The target is a bacterial type II toxin-antitoxin system toxin of the PemK/MazF family.

Target sequence: MYNQREIVLVPFPYSDLTSVKRRPVVILSNNRFNENRKDLVVAAITSKEFTDEYSVIITNNELEYGILPEPSVIKISKLFTIHKSKVVKKFSILNHSSFEEVTKKLRLLFENG

Starting minibinder sequence: SLKEERRESMQAIAEYLKERYESAVEESPEAAKHARKKIRSFMKEFEDNGVSKKMLDELRAVL

Here is the predicted structure of the unmutated complex.
Amino acid sequence: MYNQREIVLVPFPYSDLTSVKRRPVVILSNNRFNENRKDLVVAAITSKEFTDEYSVIITNNELEYGILPEPSVIKISKLFTIHKSKVVKKFSILNHSSFEEVTKKLRLLFENG
Amino acid sequence: SLKEERRESMQAIAEYLKERYESAVEESPEAAKHARKKIRSFMKEFEDNGVSKKMLDELRAVL
Repeated sequence: MYNQREIVLVPFPYSDLTSVKRRPVVILSNNRFNENRKDLVVAAITSKEFTDEYSVIITNNELEYGILPEPSVIKISKLFTIHKSKVVKKFSILNHSSFEEVTKKLRLLFENG
Repeated sequence: SLKEERRESMQAIAEYLKERYESAVEESPEAAKHARKKIRSFMKEFEDNGVSKKMLDELRAVL
């Protein structure tokens, strides 16, 4: 079972032909969606290098459980779906307050304007 | 169990850091150095939390 706010490793499409590169993503889709479908809606997580108004900075302080090996950024605009069978492993889980910031920035991204 | 979940999370982190190192080598010597330092900082936690011998050997080989 995969839950909202969980950070998981997934294969990420790269031009590299020889290996599947794995990247952390945060599960955005709520548990009702996740329970009834084969897909998850996720946002990409990258190392902290470039941030903007559609990014959320996360460190270990923003986790309810687990570890991030380095300060990272949730890229709110890098949304995609992934089939549950592609999830390699659960990494950690984002705390509620940080996830509220994620949802606020999602709303900001999709506002008319 | 929590112990089993921690082992699996540490295994995943170890694999992730190895992939980051491989990408960093292609970027620059400075990126590779930074990636090795990150791996080194986690080695004790990996060892203490049951990361596989195969993965530990792979990580040691790049240090």

All structures here are predicted, and every outcome is computed from them rather than measured.

Problem 1. The starting binder has no reliable modelled pose, so its E19, in helix 1, has no known partner. What does E19Q do?

Solution. Predicted affinity stays about the same. Removing the charge leaves the pose uncertain, and the starting design is kept.

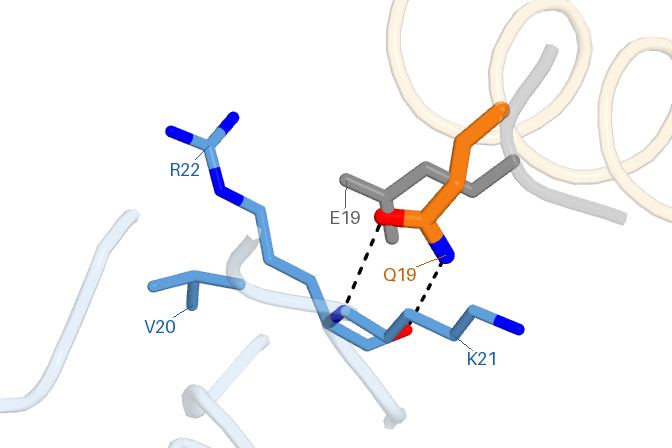
E19Q near target V20, K21 and R22, with the old side chain gray, the new one orange and target residues blue. Only one of the repeated predictions is pictured each time, with dashes for its possible hydrogen bonds; the text goes by what most predictions agree on, which may be fewer bonds.

Problem 2. Binder E8, also in helix 1, likewise has no established contacts. How does E8S fare?

Solution. The predicted effect is neutral. The smaller, uncharged serine brings no dependable pose, and the mutation is dropped.

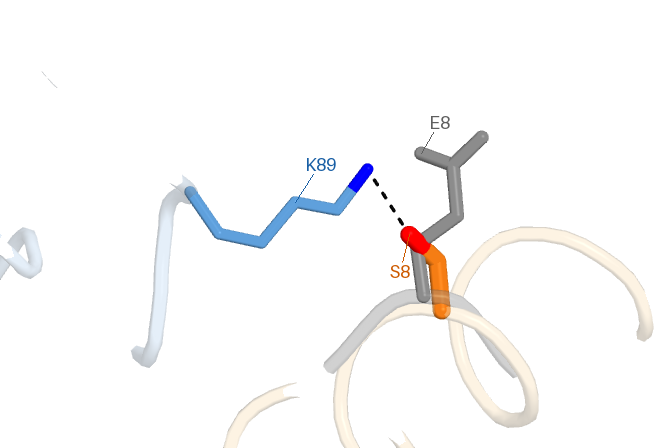
E8S with target K89.

Problem 3. E19R reverses the charge of binder E19, whose partners are still unknown. What follows?

Solution. This is a predicted loss. The pose remains unsettled, so contacts cannot explain it, and the starting design stays.

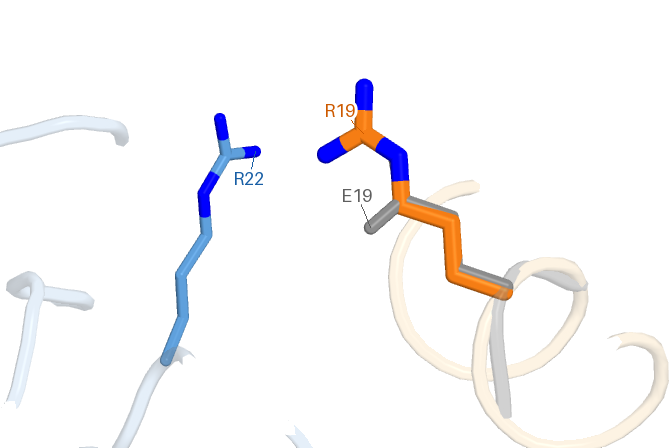
E19R with target R22, the old binder laid onto the new pose.

Problem 4. Binder M10 lies in helix 1, with no contacts that can be trusted. What comes of M10H?

Solution. Predicted affinity rises sharply. A credible pose emerges, with H10 packed against I67 in a target loop. The compact, polar ring may fit this loop better than flexible methionine does. The M10H variant becomes the best design so far and the basis of the next trials.

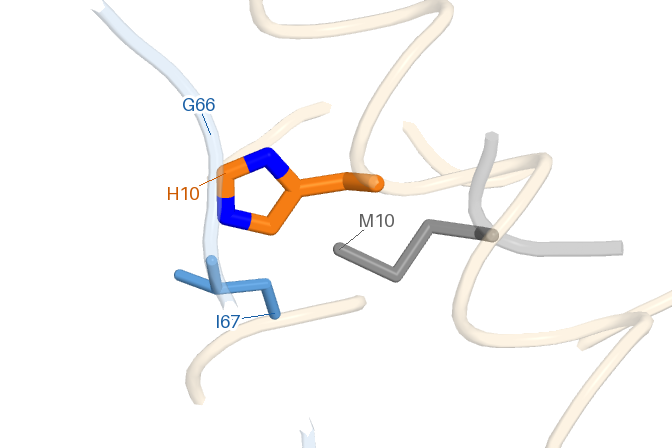
M10H with target G66 and I67.

Problem 5. In this pose, binder E19 lies against target R22 and forms a salt bridge with it. What is the effect of E19G?

Solution. The result is a large predicted loss, and the pose becomes unreliable. Glycine cannot make the salt bridge and also tends to destabilize helices, so both may contribute. E19 is retained.

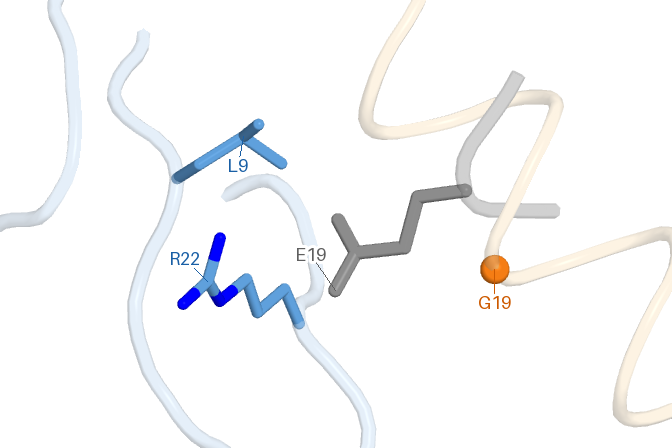
E19G with target L9 and R22.

Problem 6. Binder F42, in helix 2, rests on target I67 and P69. How does F42V compare?

Solution. Predicted affinity falls steeply, and the binder no longer docks convincingly. Valine is hydrophobic too, but probably too short to cover both loop residues. F42 stays.

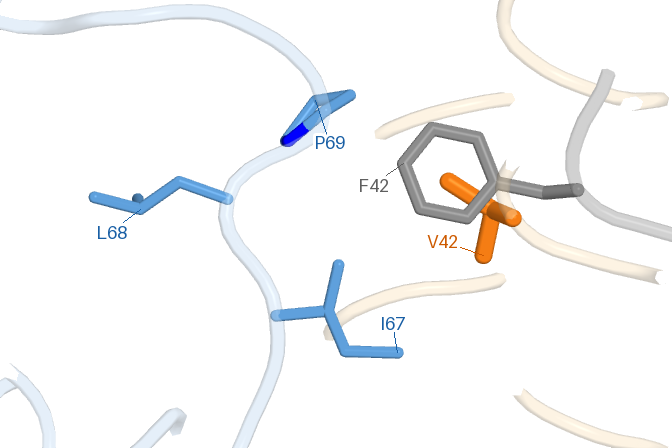
F42V with target I67, L68 and P69.

Problem 7. Binder F46, one turn further along helix 2, only grazes target I67. What does F46L bring?

Solution. The predicted effect is strongly negative, with no trustworthy pose left. So faint a contact hardly explains this, though the ring might support neighboring F42 or the packing between the helices. F46 is kept.

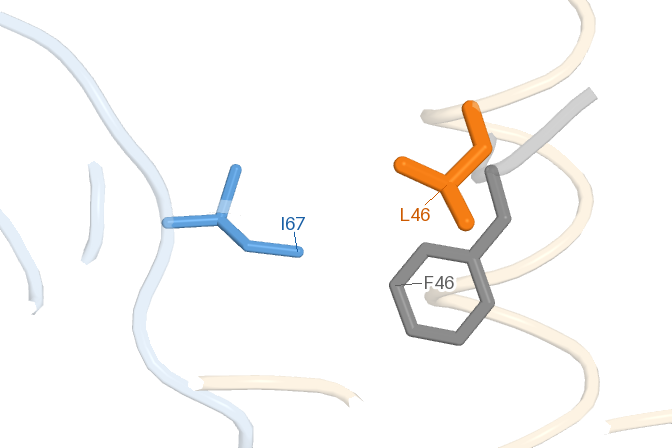
F46L with target I67.

Problem 8. Binder S9, in helix 1, sits against target Y65 and hydrogen bonds to the backbone of target F91. What happens with S9E?

Solution. A large predicted loss follows, and the pose is no longer well defined. Serine seems to occupy a tight spot between a target loop and strand, where a longer, charged side chain would fit poorly. The mutation is discarded.

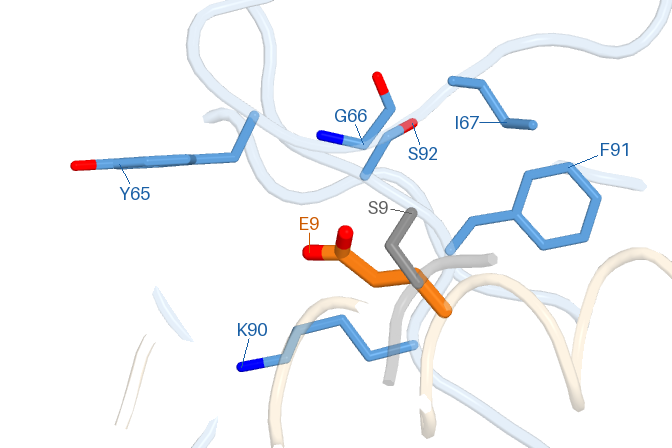
S9E with target Y65, G66, I67, K90, F91 and S92.

Problem 9. Binder L17, in helix 1, leans on target P69. How does L17Y turn out?

Solution. Predicted affinity drops considerably. Y17 still packs on P69 and hydrogen bonds to its backbone, but binder K38 loses its own bond to that backbone. The bulky tyrosine may displace a better-placed partner, and L17 remains.

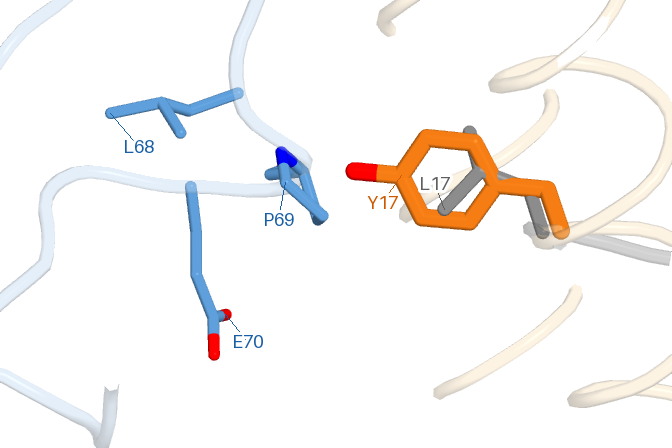
L17Y with target L68, P69 and E70.

Problem 10. Binder K38, in helix 2, hydrogen bonds to the backbone of target P69. What does K38E change?

Solution. It gives a large predicted loss. E38 touches P69, and binder F46 now packs on target I67, but the hydrogen bond is gone and the new negative charge lies near target E70. The missing donor and the repulsion are the likely causes, so K38 stays.

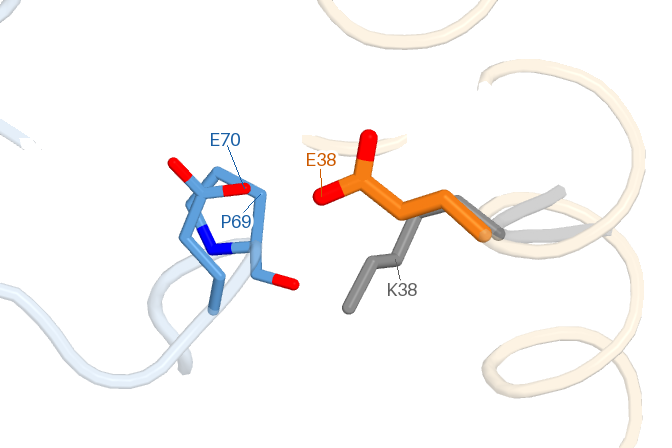
K38E with target P69 and E70.

Problem 11. S9D replaces the binder serine that contacts target Y65 and the F91 backbone with a shorter acid than glutamate. What is the outcome?

Solution. The predicted effect is heavily negative, and the pose again becomes uncertain. With both acids faring badly, the difficulty may be burying a charge that cannot donate a hydrogen bond as serine can. S9 is retained.

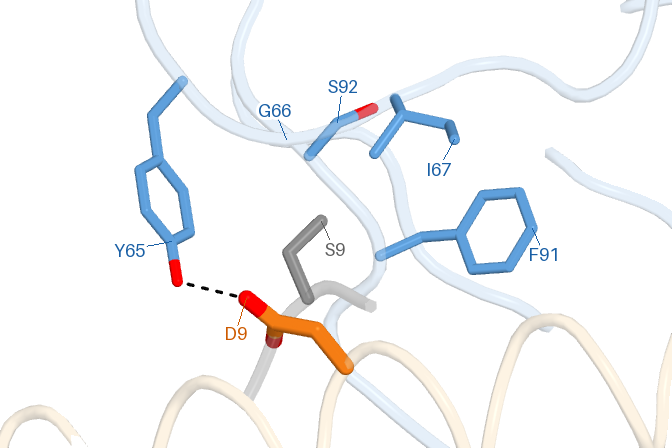
S9D with target Y65, G66, I67, F91 and S92.

Problem 12. Binder E5, early in helix 1, packs against target Y65. How does E5Y perform?

Solution. Predicted affinity falls a long way. Y5 keeps the Y65 contact, reaches target S92 and hydrogen bonds to its backbone. These added contacts do not explain the loss, although the rigid ring might strain the fit. The mutation is set aside.

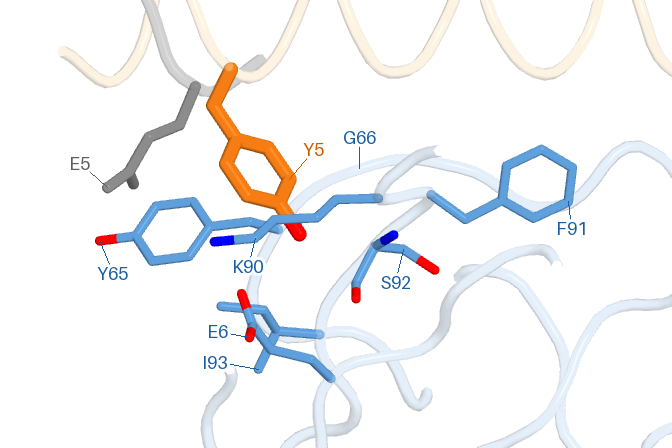
E5Y with target Y65, G66, K90, F91 and S92 among the residues drawn.

Problem 13. Binder R20, in helix 1, forms a salt bridge with target E70. What results from R20E?

Solution. This is a predicted gain. E20 has no persistent target contact, and binder L17 stops packing on target P69, so the contacts offer no explanation. A more negative helix might suit the basic target residues nearby, such as R22. R20E joins M10H in the best design so far.

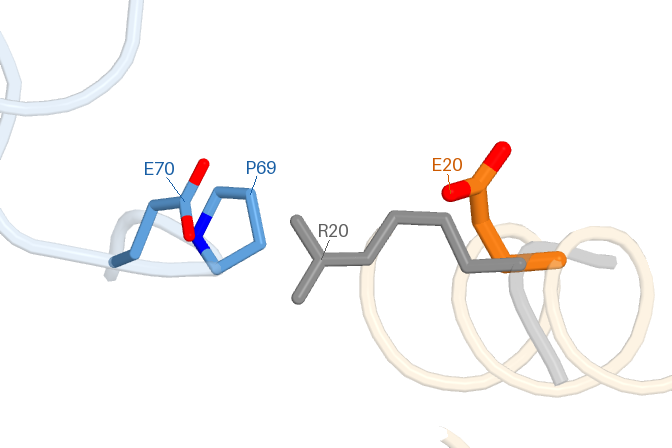
R20E with target P69 and E70.

Problem 14. E5K reverses the charge of the binder glutamate that lies against target Y65. How does the design respond?

Solution. The predicted effect is positive. K5 still packs on Y65, and binder F46 settles onto target I67. Lysine's long, flexible chain may lie along the aromatic ring more comfortably than glutamate or tyrosine, though the role of its charge is unclear. E5K is carried forward with M10H and R20E.

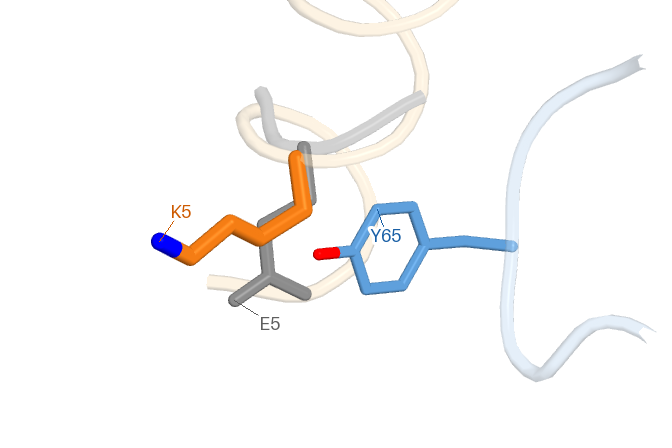
E5K with target Y65.

Problem 15. Binder H10 now packs on target G66 and I67. What does H10E do?

Solution. Predicted affinity falls markedly. E10 keeps only I67, and the interface shifts. Binder S9 moves from target Y65 to G66, and binder I13 picks up target L68 and P69. Meanwhile, binder K38 and F42 both lose their hold on P69. Histidine's ring seems to seat the binder on this loop in a way that neither glutamate nor methionine does, and it is kept.

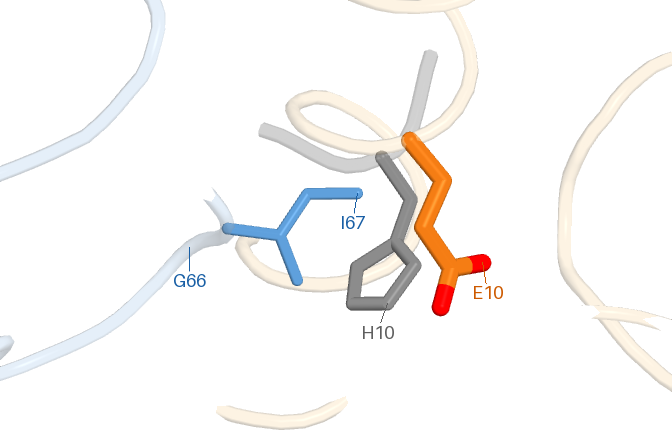
H10E with target G66 and I67.

Problem 16. Binder K18, in helix 1, makes no lasting contact with the target. What is the result of K18F?

Solution. Predicted affinity is essentially unchanged. Binder I13 gains contact with target L68, but F18 finds no steady partner, probably because it points away from the interface. The mutation is not adopted.

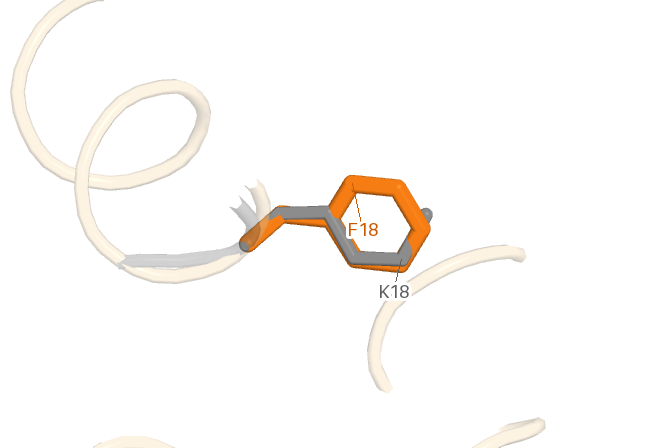
Close-up of K18F, with no target residue near enough to be drawn.

The best design overall carries E5K, M10H and R20E. It shows a large predicted gain over the start and has a confidently modelled interface.

Final sequence: SLKEKRRESHQAIAEYLKEEYESAVEESPEAAKHARKKIRSFMKEFEDNGVSKKMLDELRAVL

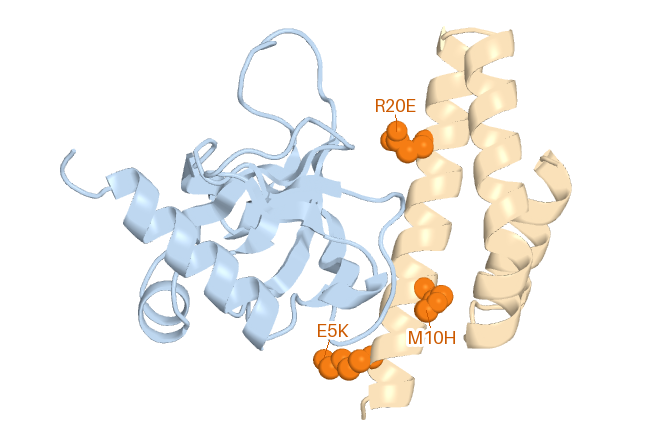
The whole final complex, with the target pale blue, the binder pale orange and the side chains that differ from the start as orange spheres.

The predictions favor a binder that covers the target loop from Y65 to E70 and reaches the neighboring strands. Target I67 is the center of this patch, contacted by binder H10, I13, F42, E45 and F46. Histidine is the preferred residue tried at binder position 10, and phenylalanine outperforms the smaller hydrophobic replacements at 42 and 46. Binder Y16 adds packing on target L9, P69 and F91, though it is never varied.

Target Y65 is met by binder L2, K5 and S9. Flexible lysine is favored at position 5. Position 9 appears to need a small, neutral hydrogen bonder, and in the final model its serine bonds to the backbone of target I67 and F91.

Around this core, the models favor complementary charges. Binder K38 bonds to the target's P69 backbone and pairs with E70. Binder E15 pairs with target K89, E20 with target R22, and E19 with both.

The predictions argue against acids at binder positions 9, 10 and 38, tyrosine at 5 or 17, and glycine or arginine at 19. Extra contacts alone are a poor guide, since both tyrosines add a hydrogen bond and still lower predicted affinity.